Researcher: The site on this Pseudomonadota protein, annotated as a transposase or inactivated derivative, mixes hydrophobic side chains with histidines and backbone polar groups, mostly on strands. How should a nanobody cover such a surface?

The target sequence is MARLARVVIPGHPHHVTQRGNGRARTFFEDGDYALYRDLLAANCKAADVQVWAWCLMPNHVHLILVPSDPDGLRRALARVHRSYAGAIQARRKRTGHFWILR

The starting nanobody is QVQLQESGGGLVQPGGSLRLSCAASGSISSFLMVGWYRQAPGKQRELVAAILSDGRIFYADSVKGRFTISRDNAKNTVYLQMNSLKPEDTAVYYCTAAAPSRPGYYWGQGTQVTVSS

Computed backbone of the complex, before any changes:
Amino acid sequence: MARLARVVIPGHPHHVTQRGNGRARTFFEDGDYALYRDLLAANCKAADVQVWAWCLMPNHVHLILVPSDPDGLRRALARVHRSYAGAIQARRKRTGHFWILR
Amino acid sequence: QVQLQESGGGLVQPGGSLRLSCAASGSISSFLMVGWYRQAPGKQRELVAAILSDGRIFYADSVKGRFTISRDNAKNTVYLQMNSLKPEDTAVYYCTAAAPSRPGYYWGQGTQVTVSS
Repeated sequence: MARLARVVIPGHPHHVTQRGNGRARTFFEDGDYALYRDLLAANCKAADVQVWAWCLMPNHVHLILVPSDPDGLRRALARVHRSYAGAIQARRKRTGHFWILR
Repeated sequence: QVQLQESGGGLVQPGGSLRLSCAASGSISSFLMVGWYRQAPGKQRELVAAILSDGRIFYADSVKGRFTISRDNAKNTVYLQMNSLKPEDTAVYYCTAAAPSRPGYYWGQGTQVTVSS
């Protein structure tokens, strides 16, 4: 991702992506997609981030998010991805990095 | 690879109307967001209108009630109907799309809209 694309502008839509480590699957059953969406909704609401769109694919996600402050995206996404990864890794009895770093 | 081609720009008197079109090389029904940005000289690009994948529509406050965004999925075309045009609407208008094929946005080449007596 180009450095210029990482500038966060409150009030504007941002195309956010996140991929599984080593291109591994991140969604294994229908309930996993539902869990991710629920976590996304709750944590974005808590951070005052609007969710304009999502596309959940087996090994990555695409989101269109609109923050109200410069840190909202980081706060919301960190909580969503940490909570989701924790739930999946616990169920699958796995450790290590679930999402690709960076 | 998505290509976006705008058309319909031009010179118009205040109070006039224009309709912009944006032809996409891919299926617009698969886009996360499709819409229009504009950039006036010396100003930052601003989002004018967008259609989201769930059907919701966004308008900038400065154009609400005057502009209407629509799409024709069969023709892979997005439209911006601009009514009651004002000199401050003068800008280059860009068709823009976010698709799950890559991060960031696809951009058209832009079409000039000039509102002047």

Modeller: All structures and outcomes here are computed, not measured. Numbering runs sequentially along each chain, without an antibody scheme.

Researcher: The binder's L52, in CDR2, rests against the target's W52. Would L52→V be a step backward in predicted binding?

Modeller: No, a step forward, and it becomes the running best. Valine keeps the tryptophan contact, perhaps with less flexibility to give up on binding.

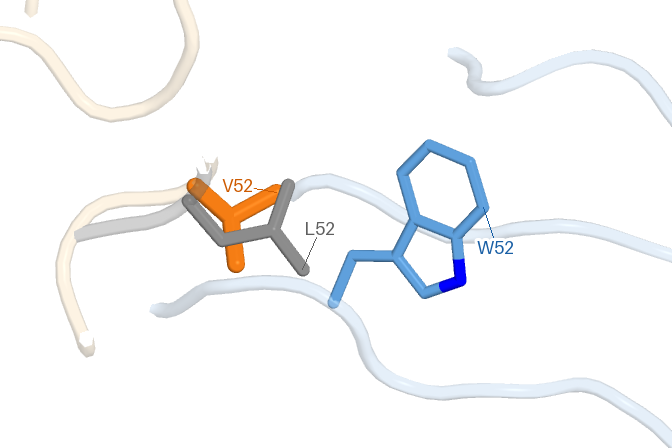
L52→V beside the target's W52, with the old side chain gray, the new one orange and target residues blue. In every panel, a dashed line is a polar contact in that particular model; a bond that most other predictions lack is treated as absent in the text.

Researcher: S53 in CDR2 grazes the target's A53, and A99 in CDR3 grazes its H15 and H62. Does S53→G with A99→M retain, exceed or fall short of the running best?

Modeller: It retains the predicted binding and is not adopted. G53 makes no lasting contact and M99 still only brushes the histidines, suggesting both positions are peripheral.

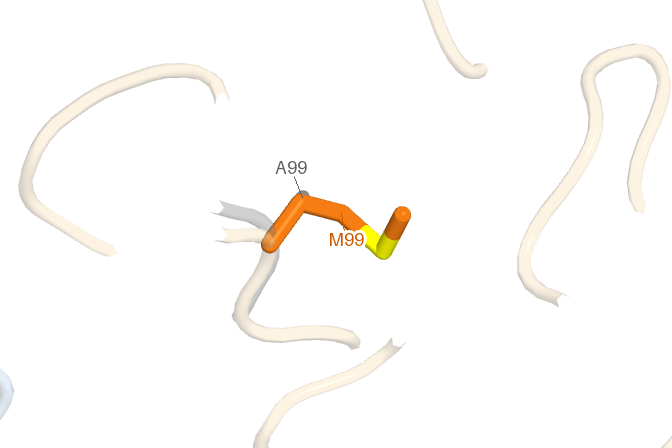
A99→M, with no target residue near enough to draw.

Researcher: L32 in CDR1 nestles among the target's H15, A53, W54, C55, H62 and I64, while P103 in CDR3 meets its T17. Is L32→Y with P103→E favourable?

Modeller: No, strongly unfavourable in the prediction, with no reliable pose. Tyrosine may overfill leucine's space, though either substitution could be responsible.

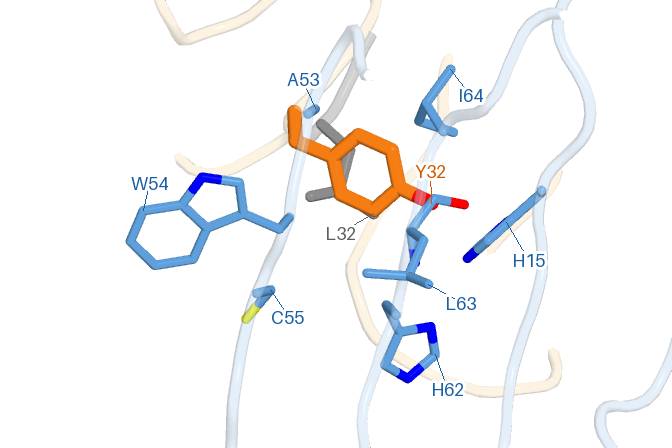
L32→Y overlaid on the earlier pose, among the target's H15, A53, W54, C55, H62 and I64.

Researcher: A98 in CDR3 lies against the target's H15. Would A98→S be a setback?

Modeller: Yes, predicted binding worsens. Serine hydrogen-bonds to H15, but the binder's L32 loses that histidine and its Y105 loses a bond to the target's H14 backbone. The new bond may not repay those losses.

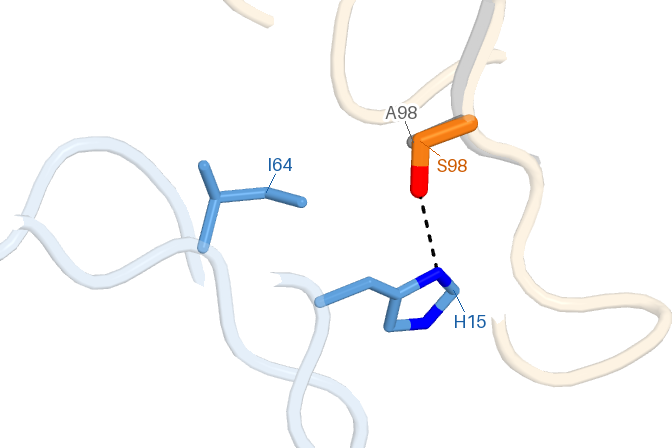
A98→S near the target's H15 and I64.

Researcher: P100 in CDR3 packs against the target's H62 and bonds to it through the backbone; P103 touches T17. How does P100→E with P103→E compare?

Modeller: Predicted binding holds level, so the running best stays. E100 keeps only the backbone bond. E103 contacts the target's R3 and T17, forming a salt bridge and a hydrogen bond respectively, gains perhaps offset by lost proline packing and rigidity. Its tolerance here points to tyrosine in the earlier collapse.

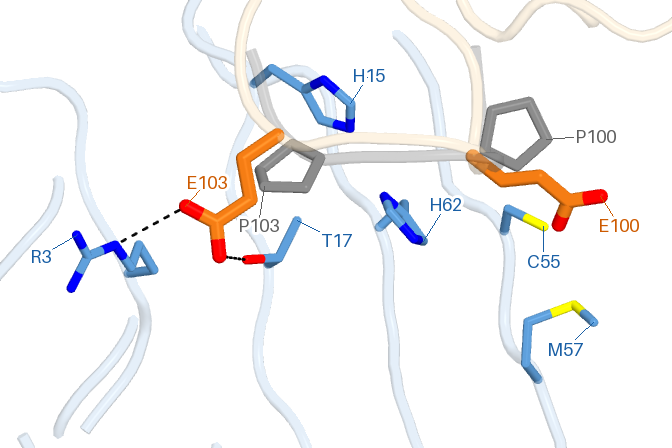
P100→E and P103→E near the target's R3, T17, M57 and H62.

Researcher: F58 in CDR2 leans on the target's W52. Is F58→Y favourable alongside P103→K, at the T17 contact?

Modeller: No, the model finds it unfavourable. Y58 still meets W52, while K103 finds no stable partner, possibly repelled by the target's R3. This pair cannot apportion the blame.

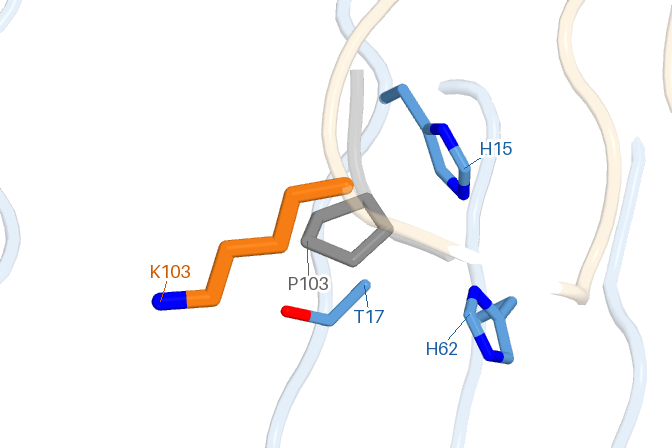
P103→K near the target's H15, T17 and H62.

Researcher: Y105 in CDR3 packs against the target's H15 and hydrogen-bonds to the backbone of P13, H14 and H15. Would Y105→P, with V52→L at the tryptophan contact, be a step backward?

Modeller: Yes, a large predicted one, leaving no trustworthy pose. The starting design accommodates L52, so proline is the likelier cause: it removes the aromatic ring and constrains the backbone.

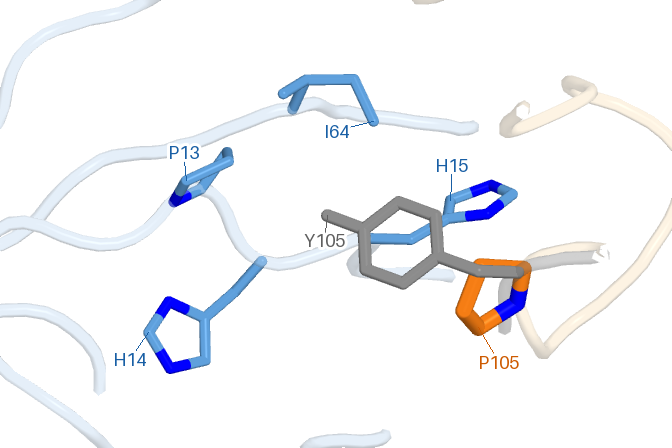
Y105→P overlaid on the earlier pose, by the target's P13, H14, H15 and I64.

Researcher: Take those Y105 contacts again, and A98 against the target's H15. Does A98→S with Y105→F match the running best?

Modeller: It exceeds it in predicted binding, and both substitutions carry forward. S98 bonds to H15, while F105 packs along P13, H14 and H15 without tyrosine's hydrogen bonds. Since serine alone does worse, phenylalanine probably helps, by itself or in combination, perhaps by avoiding burial of a hydroxyl.

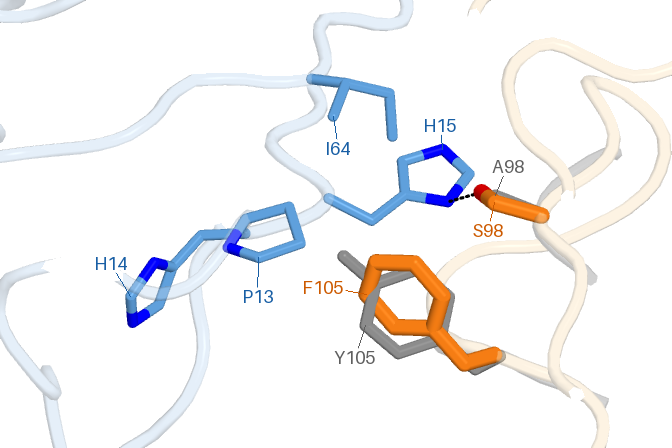
A98→S and Y105→F beside the target's P13, H14, H15 and I64.

Researcher: M33 in CDR1 touches the target's P13 and W52, and A99 skims its H15. Is M33→I with A99→D favourable?

Modeller: Yes, it is predicted favourable and becomes the running best. I33 keeps both contacts and adds the target's I64, while D99 remains marginal. Fuller hydrophobic packing is plausible, but neither substitution is isolated.

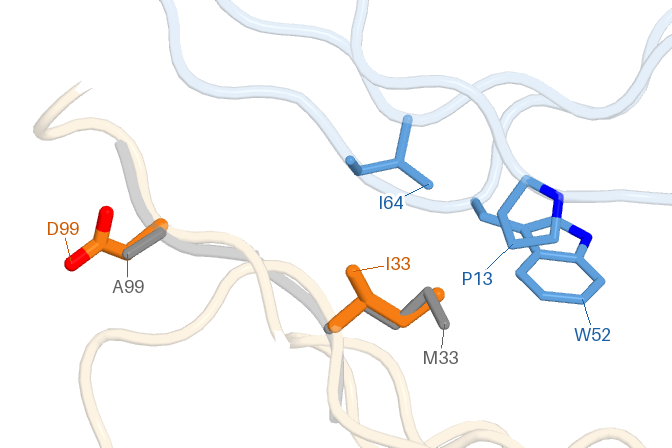
M33→I and A99→D, with the target's P13, W52 and I64.

Researcher: L32 now rests on the target's A53 and I64. Would L32→W set the binder back?

Modeller: Yes, predicted binding worsens sharply, and no dependable pose emerges. The indole is probably too large for this space.

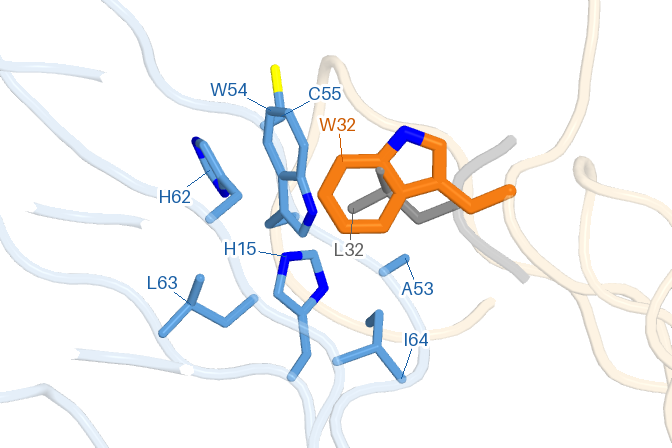
L32→W among the target's H15, A53, W54, C55, H62 and I64.

Researcher: At that same contact, does L32→Y alone keep up with the running best?

Modeller: It falls far short in the model, again without a credible pose. Tyrosine needs no second substitution to disrupt the complex, which supports crowding.

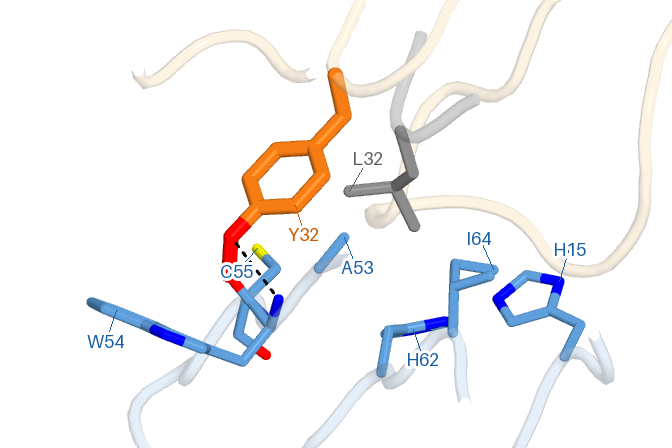
L32→Y among the target's H15, A53, W54, C55, H62 and I64.

Researcher: S98 hydrogen-bonds to the target's H15. Is S98→G favourable?

Modeller: It is predicted neutral, so serine stays. Glycine makes no persistent contact; the binder's F105 gains the target's I64 while P103 loses T17. The serine bond appears dispensable.

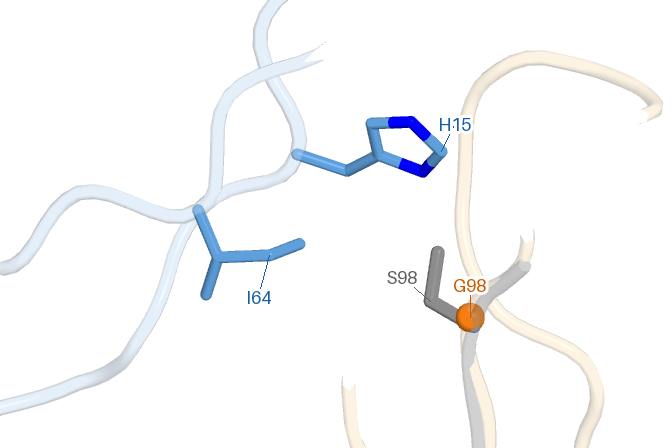
S98→G near the target's H15 and I64.

Researcher: Would F58→Y alone, against the target's W52, be a step backward?

Modeller: Yes, predicted binding weakens. The ring still meets W52, so the contacts do not explain it. The loss does mean lysine need not have caused the earlier paired decline.

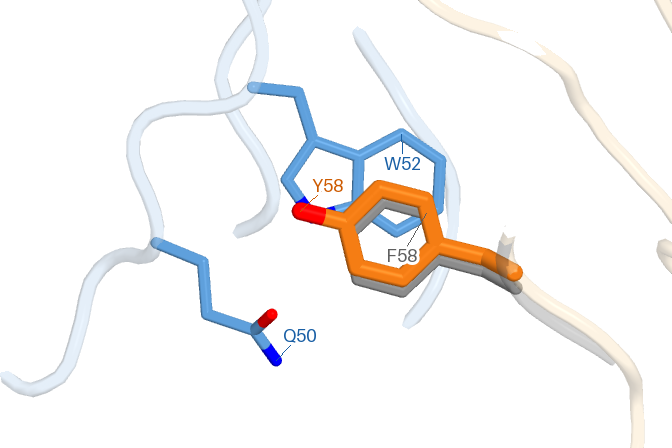
F58→Y beside the target's Q50 and W52.

Researcher: G104 in CDR3 bonds through its backbone to the target's H15, and L32 contacts A53 and I64. Where does L32→I with G104→L stand?

Modeller: Far below the running best in the prediction, with no convincing pose. Isoleucine's branching may fit poorly, or the loop may need glycine's compactness and backbone freedom.

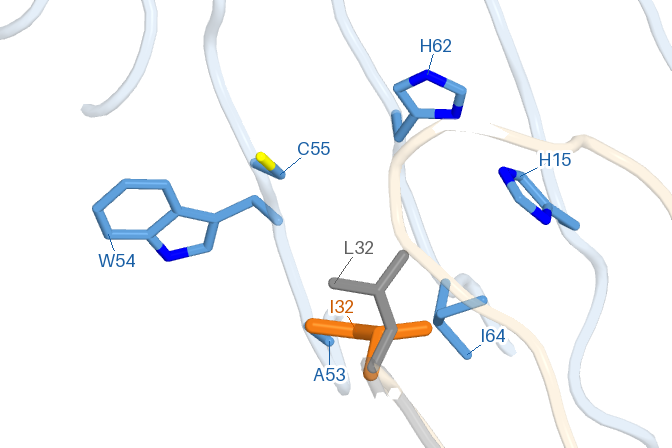
L32→I overlaid on the earlier pose, among the target's H15, A53, W54, C55, H62 and I64.

Researcher: S53 brushes the target's A53, and S98 bonds to its H15. Is S53→F with S98→T favourable?

Modeller: No, predicted binding drops steeply. F53 packs against A53, and T98 keeps the bond while reaching I64. However, the binder's framework L47 loses the target's W52, even as A50 gains it, and P103 loses T17. Added bulk at either position may shift the fit.

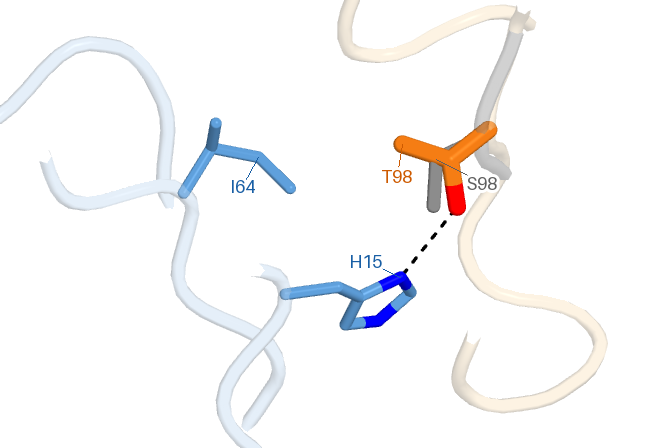
S98→T near the target's H15 and I64.

Researcher: With F58 on the target's W52 and S98 bonded to its H15, would F58→Q with S98→M be a step backward?

Modeller: Yes, a large one in the model, which cannot place the binder reliably. Glutamine gives up aromatic packing and methionine may crowd H15; either could suffice.

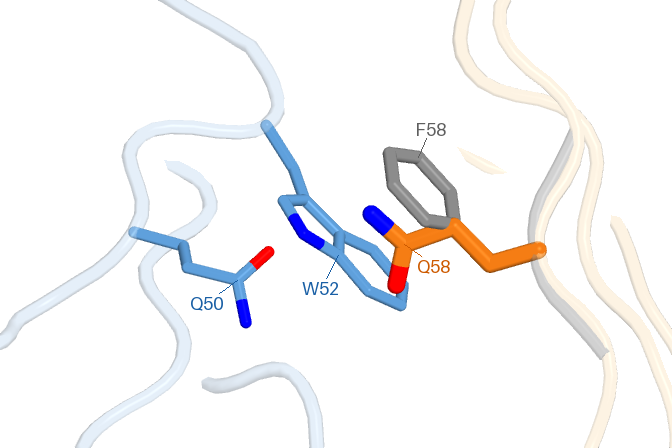
F58→Q overlaid on the earlier pose, beside the target's Q50 and W52.

Researcher: Which design is best overall, and what does this target want?

Modeller: The best carries M33→I, L52→V, A98→S, A99→D and Y105→F. It has a confidently modelled interface and is predicted to bind far better than the start.

Its sequence is QVQLQESGGGLVQPGGSLRLSCAASGSISSFLIVGWYRQAPGKQRELVAAIVSDGRIFYADSVKGRFTISRDNAKNTVYLQMNSLKPEDTAVYYCTASDPSRPGFYWGQGTQVTVSS

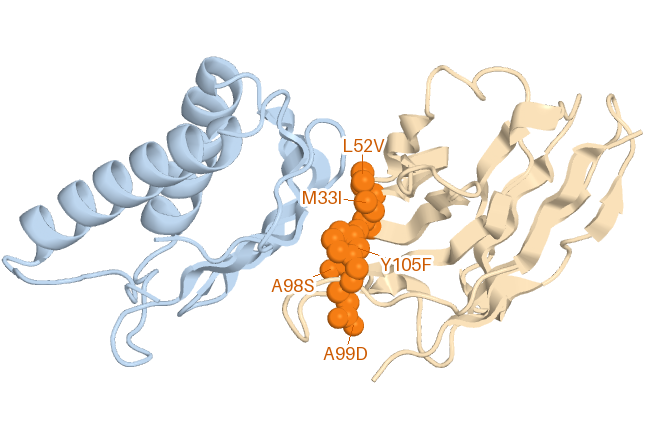
The final complex, with the target pale blue, the binder pale orange and side chains differing from the start as orange spheres.

Modeller: The predictions favour hydrophobic cover for the target's W52 from the binder's I33, L47, V52 and F58, with R56 bonding to the backbone nearby. They favour leucine at binder position 32, against the target's A53 and I64, and phenylalanine at 105, along its P13 to H15. They also support a small residue at 98 and keeping the backbone bonds from G104 and P100 to the target's H15 and H62. Binder positions 99, 100 and 103 appear to tolerate acidic side chains.

They argue against large aromatics at binder position 32 and tyrosine at 58. Proline at 105, glutamine at 58, isoleucine at 32 and added bulk at 53, 98 or 104 are suspect, though seen only in pairs. Here, close fit seems to matter more than extra hydrogen bonds.